Student: The target is tRNA-acetylating toxin 2 from Salmonella enteritidis: MISTPEPLHAGHILTPFCCGVDSIDNWLKQRAMKNQTTGASRTFVCCGSDSNVLAYYSLASSAVTTNTSPGRFRRNMPDPIPVVVLGRLAVDKSLHGQGVARALVRDAGLRVIQVAETIGIRGMLVHALSDEAREFYQRVGFVPSPMDPMMLMVTLGDLVESV

The starting nanobody, numbered sequentially along its chain, is: QVQLVESGGGLVQPGGSLRLSCVASGFTFDDDDDYAMGWFRQAPGKEREGLSRISSDDDSLTSYSDSVKGRFTISRDNAKNTVYLQMNSLKPEDTAVYYCARIKLYSYYRGNYNYWGQGTQVTVSS

Structure prediction before any mutation:
Amino acid sequence: MISTPEPLHAGHILTPFCCGVDSIDNWLKQRAMKNQTTGASRTFVCCGSDSNVLAYYSLASSAVTTNTSPGRFRRNMPDPIPVVVLGRLAVDKSLHGQGVARALVRDAGLRVIQVAETIGIRGMLVHALSDEAREFYQRVGFVPSPMDPMMLMVTLGDLVESV
Amino acid sequence: QVQLVESGGGLVQPGGSLRLSCVASGFTFDDDDDYAMGWFRQAPGKEREGLSRISSDDDSLTSYSDSVKGRFTISRDNAKNTVYLQMNSLKPEDTAVYYCARIKLYSYYRGNYNYWGQGTQVTVSS
């Protein structure tokens, strides 16, 4: 029914996208392509048969310092700890309840595994903005940070085992 | 320049309530979708811990740590550029310095800039 995730480009149709959270819809429509062009983040989209985007997620590089990170999450890790941030992730309302969000996380994990073969990446990080989002990310393998449970992480080792 | 100033701390008996305020300057909450506002606390001899977050957008998505869920409520008044933490059913374990923070969420590219206030002391004791 929908495509596998592919990089966002100008041919994708964004205007009908509706996930139920206005700010997440608006970011895709108004900012994602600019960020794609500048390299600030990389957005990947799933389309229907008409090039309408029906799901997306974004990735960005980041580093987490031991003095400001989820405290002492990985005390034996280097400072700063190189990670990939799973930014926004959303599914059009027409596809809710079909496991698409879980599939997006799996696709993102596979991309991080590939990058980690080339550069030092310790894993993925996500900020949960709602209790429902936190529960979802925990179910798909992210672990709340001890000092900041709204910040969840998954190590590269755990990613490899989950695919 | 970004500044966050907390107020509303103090001494309170167990079971009591306080409302903390965090007045922001140098930005407005709806100017930037890449941040959330949050409350953290640090008890003596312990590491700082995250308590709650509120998104900067009109949807005002919120999340809470298990230690405060059901007792604390985060809210925002965009006209006053102020974030609040309503703390109910306070316990001696809630004694800490409470910090407001602006937390970068999605894109790191230019550095990991989180901004913190100076903190306000909350003491829960009989």
């Amino acid at each position: 029914m929908i495509s596998t995730p592919e990089p966002l480009h100008a041919g994708h149709i964004l205007t009908p996208f509706c996930c139920g959270v206005d700010s997440i819809d608006n970011w895709l429509k108004q900012r994602a392509m600019k960020n794609q062009t500048t390299g600030a983040s990389r957005t990947f989209v799933c389309c229907g048969s008409d090039s309408n985007v029906l799901a997306y997620y974004s990735l960005a590089s980041s580093a987490v310092t031991t003095n400001t990170s989820p405290g002492r999450f990985r005390r034996n890790m280097p400072d700063p700890i190189p990670v990939v941030v799973l930014g926004r992730l959303a599914v059009d309302k027409s596809l809710h309840g079909q496991g698409v969000a879980r599939a997006l996380v799996r696709d993102a994990g596979l991309r991080v595994i590939q990058v980690a073969e080339t550069i030092g990446i310790r894993g993925m990080l996500v900020h949960a903005l709602s209790d429902e989002a936190r529960e979802f990310y925990q179910r798909v393998g992210f672990v709340p940070s001890p000092m900041d449970p709204m910040m969840l992480m998954v190590t590269l080792g755990d990613l490899v085992e989950s695919v | 320049q970004v500044q966050l100033v907390e107020s509303g701390g103090g001494l309170v008996q167990p079971g009591g309530s306080l409302r903390l305020s965090c007045v922001a300057s140098g930005f407005t909450f709806d100017d930037d979708d890449d941040y959330a506002m949050g409350w953290f606390r640090q008890a003596p001899g312990k590491e700082r811990e995250g308590l709650s977050r509120i998104s900067s957008d009109d949807d005002s998505l919120t999340s809470y740590s298990d230690s405060v869920k059901g007792r604390f409520t985060i809210s925002r008044d965009n006209a006053k550029n102020t974030v609040y933490l309503q703390m109910n059913s306070l316990k001696p374990e809630d004694t800490a310095v409470y910090y407001c923070a602006r937390i970068k969420l999605y894109s790191y590219y230019r550095g990991n800039y989180n901004y913190w206030g100076q903190g306000t002391q909350v003491t829960v004791s009989s």

Tutor: Every structure and binding outcome here comes from prediction, with nothing measured.

Student: The first design is Asp33Tyr + Arg53Tyr + Lys104Tyr. Binder Asp33 and Arg53 form salt bridges with target Arg31 and Asp148 respectively, while Lys104 grazes target His127. What happens?

Tutor: The predicted effect is slightly negative, so the starting nanobody remains the template, our running best. Tyr33 lies against target Trp27 and Arg31, Tyr53 hydrogen-bonds to target Asp148, and Tyr104 makes little contact. The new interactions may not quite repay the lost salt bridges.

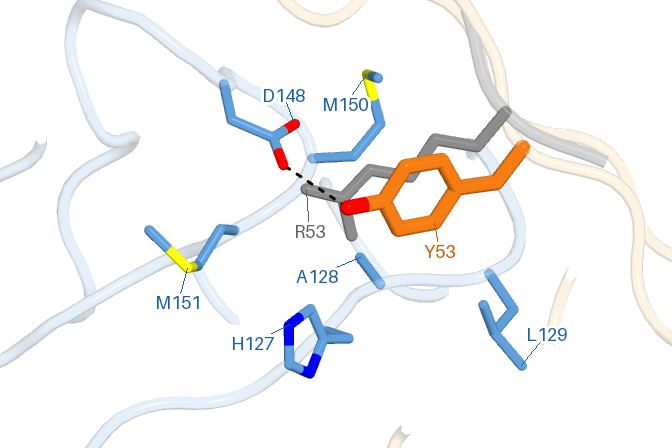
Arg53Tyr near target His127, Asp148 and Met150, with the old side chain gray, the new one orange and target residues blue. In every panel, a dashed line is a polar contact in that particular model; the text counts only contacts that most of the models share.

Student: What about Asp33Trp + Asp57Thr + Leu105His? On the target, Asp33 pairs with Arg31, Asp57 hydrogen-bonds to Ser23, and Leu105 rests against His127 and Leu129.

Tutor: This is predicted to diminish binding greatly. No reliable pose emerges, so contacts cannot tell us which mutation is responsible.

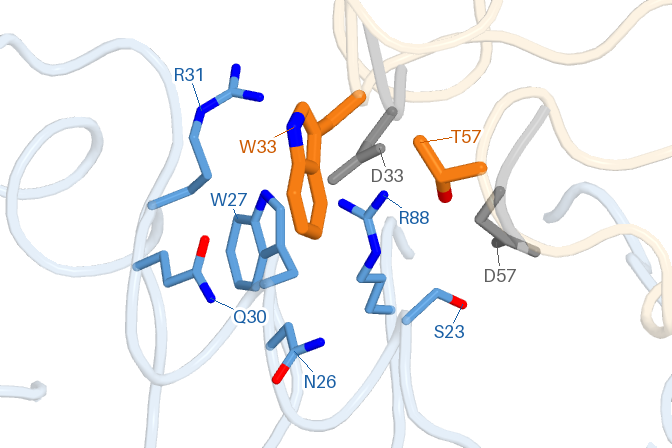
Asp33Trp + Asp57Thr with target Ser23, Trp27 and Arg31.

Student: Next is Leu105Ile + Tyr108Gly + Asn114Tyr, all in CDR3. Leu105 meets target His127 and Leu129, Tyr108 leans on target Ser61 and Ser62, and Asn114 has no consistent partner.

Tutor: It is predicted to boost binding and becomes the template. The pose shifts, and Tyr114 settles against target Met147, Asp148 and Met151, hydrogen-bonding to the aspartate. Ile105 keeps target His127, while Gly108 only brushes target Ser62. Less bulk at 108 and a new ring at 114 may seat the loop better, but their contributions are not separated.

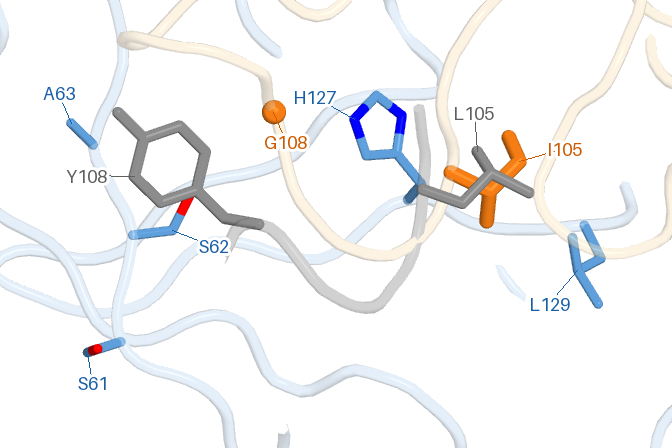
Leu105Ile + Tyr108Gly with target Ser61, Ser62, His127 and Leu129.

Student: And Gly111Tyr? This CDR3 glycine shares a backbone hydrogen bond with target Thr65.

Tutor: That is predicted to be highly damaging. Tyr111 contacts target Ala63 and Pro80, but the backbone bond disappears and binder Tyr113 loses target Leu125. The ring probably keeps the loop from lying close.

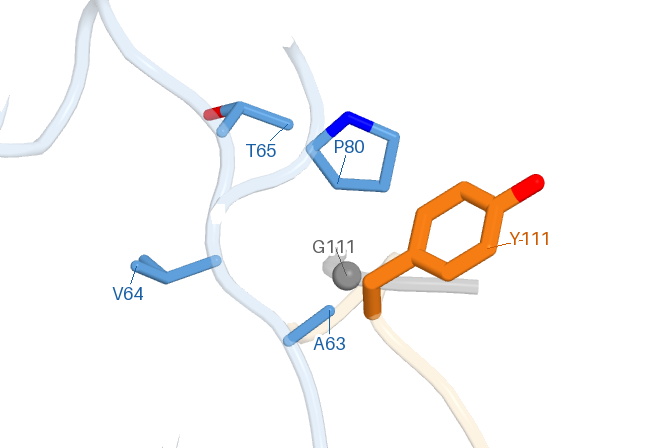
Gly111Tyr with target Ala63, Thr65 and Pro80.

Student: How does Asp33Pro + Asn112Ile + Tyr113Gln fare? Asp33 pairs with target Arg31, and Asn112 skims target Thr65. Tyr113 hydrogen-bonds to target Ser62 and Ala63 and nestles against target Val64, Leu125 and His127.

Tutor: The predicted effect is negative. Pro33 touches target Arg31 without a charge to offer, and Ile112 finds no stable partner. Gln113 hydrogen-bonds to target Ser62 and His127 but gives up Ala63 and Leu125. Losing either the salt bridge or the aromatic packing could explain it.

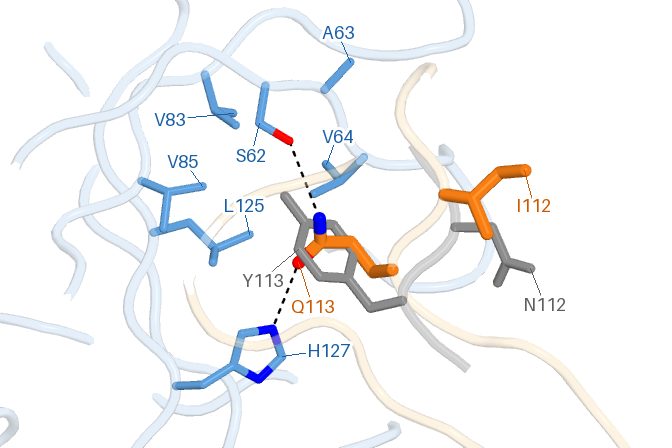
Asn112Ile + Tyr113Gln with target Ser62, Val64, Leu125 and His127.

Student: What does Tyr114Glu do? It replaces the ring lying against target Met147, Asp148 and Met151.

Tutor: It is predicted to be tolerated, with no real change, and the template keeps Tyr114. Glu114 makes no lasting contact, while binder Asp33 switches its salt bridge from target Arg31 to Arg88 and binder Thr62 gains a backbone bond to target Leu129. Those adjustments may compensate.

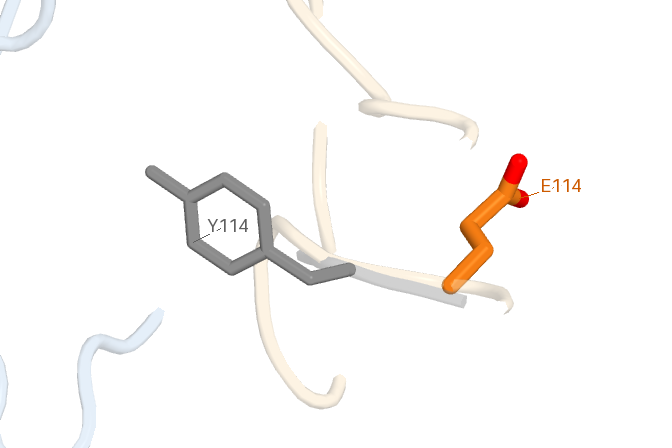
Tyr114Glu, with the old binder overlaid on the new pose and no target residue close enough to draw.

Student: Now Asp57Ala + Leu61Trp + Tyr106Glu. In CDR2, Asp57 hydrogen-bonds to target Ser23 and Leu61 touches target Val21 and Leu129. In CDR3, Tyr106 lies against target Gly87 and Arg88.

Tutor: This design is predicted to be slightly advantageous and is the new template. Glu106 forms a salt bridge with target Arg88, plausibly suiting that positive charge better than a ring does. Ala57 hardly reaches target Ser23, and Trp61 keeps the leucine's partners.

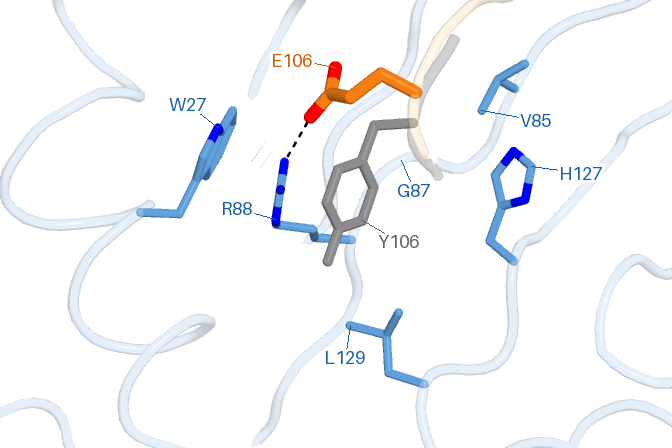
Tyr106Glu with target Gly87, Arg88 and His127.

Student: What about the reversion Trp61Leu, where the tryptophan sits against target Val21 and Leu129?

Tutor: The predicted effect is slightly positive, so Leu61 returns to the template. It touches the same two residues, suggesting that this hydrophobic patch has no use for extra bulk. The preceding gain therefore seems to come from Asp57Ala, Tyr106Glu or both.

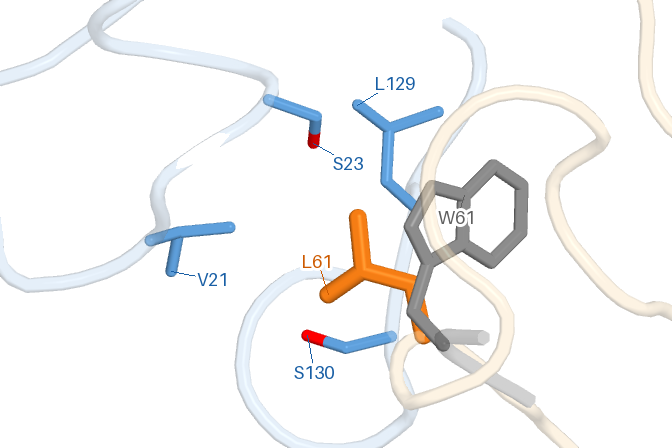
Trp61Leu with target Val21 and Leu129.

Student: Then comes Asp33Glu + Ala57Gly + Ser107Gly. Asp33 pairs with target Arg31, Ala57 grazes target Ser23, and Ser107 hydrogen-bonds to the backbone of target Ser61.

Tutor: The predicted effect is neutral, and the template stands. Glu33 preserves the salt bridge, while the glycines make little or no contact. Either acid seems to serve at 33, and new bonds elsewhere, including binder Arg53 to target His127, may offset the serine's loss.

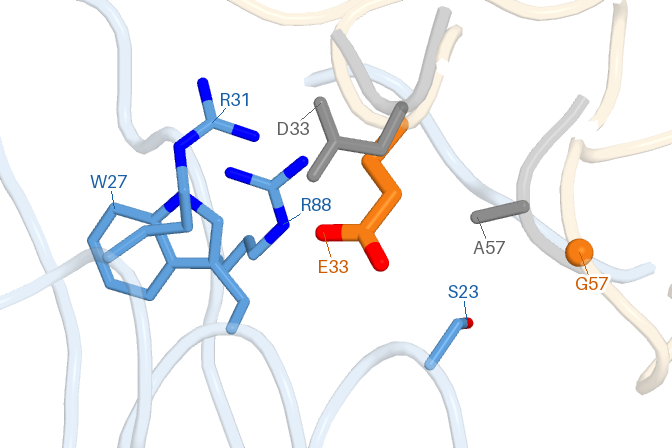
Asp33Glu + Ala57Gly with target Ser23, Arg31 and Arg88.

Student: And Arg53Met + Thr62Lys + Tyr114Lys? Arg53 pairs with target Asp148 and touches target Met150, Thr62 skims target residues 129 to 131, and Tyr114 also bonds to Asp148.

Tutor: Together they are predicted to diminish binding sharply. In a shifted pose, Met53 retains only target Met150, Lys62 makes a backbone bond to target Leu129, and Lys114 has no stable partner. Removing two polar links to target Asp148 is a plausible cause.

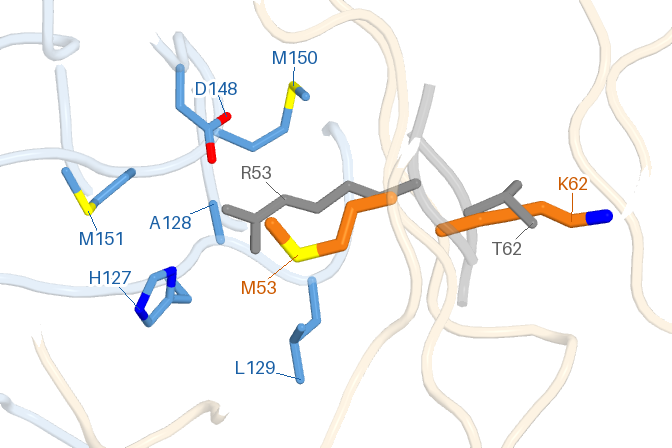
Arg53Met + Thr62Lys with target Leu129, Asp148 and Met150.

Student: What of Tyr114Asn alone, putting the starting residue where the ring meets target Met147, Asp148 and Met151?

Tutor: The predicted effect is strongly negative. Asn114 holds nothing consistently, the pose moves, and binder Asp33 and Phe40 lose target Arg31 and Met147 respectively. Yet glutamate here is tolerated in an earlier template, so the missing ring cannot be the whole explanation. The cost may depend on the replacement or the surrounding sequence.

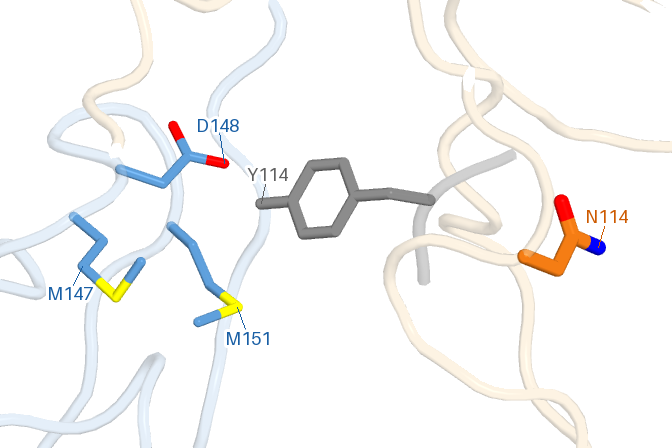
Tyr114Asn with target Met147, Asp148 and Met151.

Student: How about Ala57His + Asp58His + Gly108His? Ala57 and Asp58 lightly touch the target around Ser23, and the Gly108 backbone hydrogen-bonds to target Ser62.

Tutor: This is predicted to be severely damaging, with no dependable pose. Three larger side chains might crowd the interface, but that is a guess.

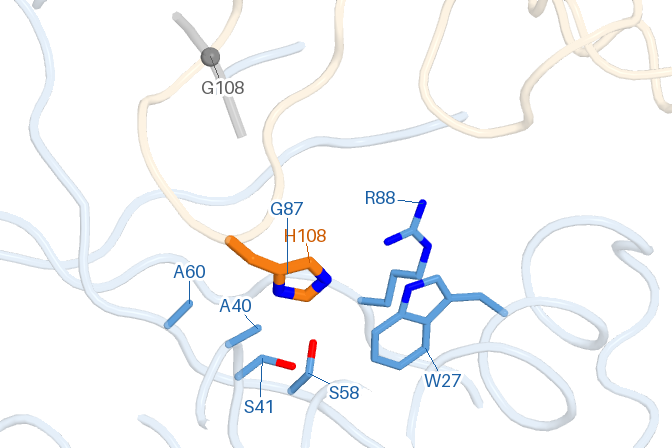
Gly108His with target Trp27, Ala60 and Arg88, the old binder overlaid on the new pose.

Student: Next is Arg53Tyr + Gly108Lys + Gly111Arg. Arg53 pairs with target Asp148, and the glycines bond through their backbones to target Ser62 and Thr65.

Tutor: It is predicted to diminish binding greatly, and the pose is too uncertain to interpret. The earlier design containing Arg53Tyr slips only slightly, which casts suspicion on the long, positive side chains replacing the glycines.

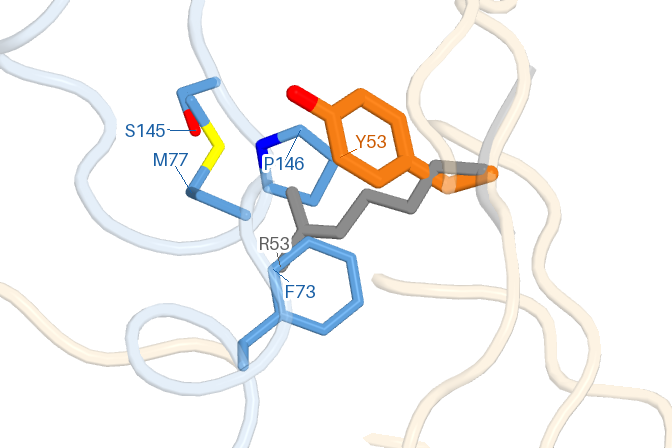
Arg53Tyr with target Phe73, Met77 and Pro146, the old binder overlaid on the new pose.

Student: What happens with Ser107Gly + Tyr113Pro + Tyr114Asn? Ser107 bonds to target Ser61, and the tyrosines between them cover target Val64, Leu125, His127, Met147, Asp148 and Met151.

Tutor: A large negative effect is predicted, and the binder cannot be placed reliably. Tyr114Asn alone could account for that, though proline also removes an aromatic ring and may distort the loop.

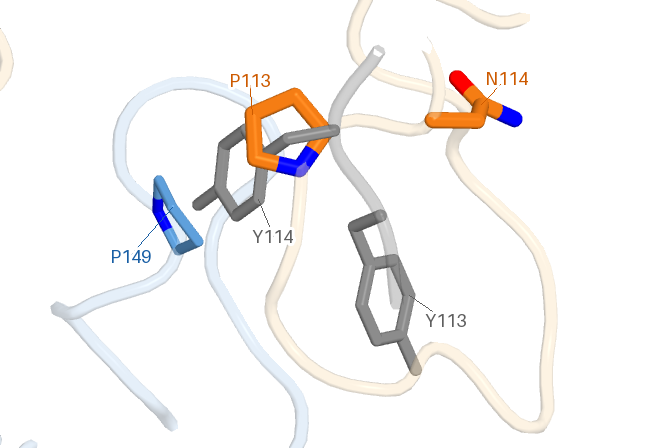
Tyr113Pro + Tyr114Asn with target Pro149, the old binder overlaid on the new pose.

Student: And Arg53Phe by itself? The arginine pairs with target Asp148 and rests on target Met150.

Tutor: It is predicted to be very damaging, leaving no trustworthy pose. Phenylalanine offers target Asp148 neither a charge nor tyrosine's hydroxyl, so that aspartate probably needs a polar partner here.

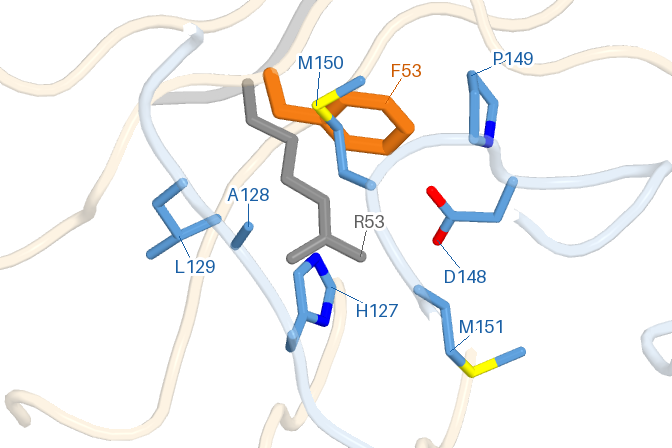
Arg53Phe with target His127, Asp148 and Met150.

Student: Which design comes out best overall?

Tutor: The one carrying Asp57Ala + Leu105Ile + Tyr106Glu + Tyr108Gly + Asn114Tyr. This set is predicted to boost binding greatly over the start, with moderate confidence in the modelled interface. Its sequence is: QVQLVESGGGLVQPGGSLRLSCVASGFTFDDDDDYAMGWFRQAPGKEREGLSRISSADDSLTSYSDSVKGRFTISRDNAKNTVYLQMNSLKPEDTAVYYCARIKIESGYRGNYYYWGQGTQVTVSS

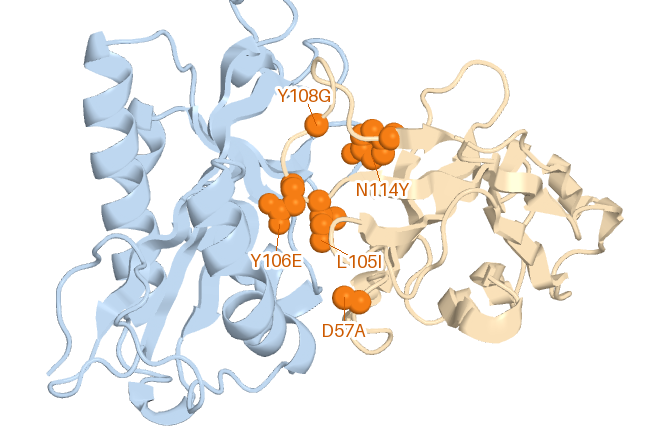
The whole final complex, with the target pale blue, the binder pale orange and side chains that differ from the start as orange spheres.

Student: So what does this target want from a binder?

Tutor: The predictions favor matched charges: acids at binder 33 and 34 for target Arg31, glutamate at 106 for target Arg88, and arginine at 53 for target Asp148. Of these, only the arginine is tested by a single mutation.

They also favor a close-lying CDR3, with glycines at 108 and 111 bonding through their backbones to target Ser62 and Thr65. Binder Tyr113 adds packing around target Val64 and Leu125, and Tyr114 around target Met147 and Met151, although glutamate at 114 is tolerated in one template. Leucine at binder 61 is enough for target Val21 and Leu129.

They disfavor a purely hydrophobic residue at binder 53, bulk at 111 and asparagine at 114. Removing the acid at 33 or the ring at 113 also looks unfavorable, though that evidence comes only from combined mutations.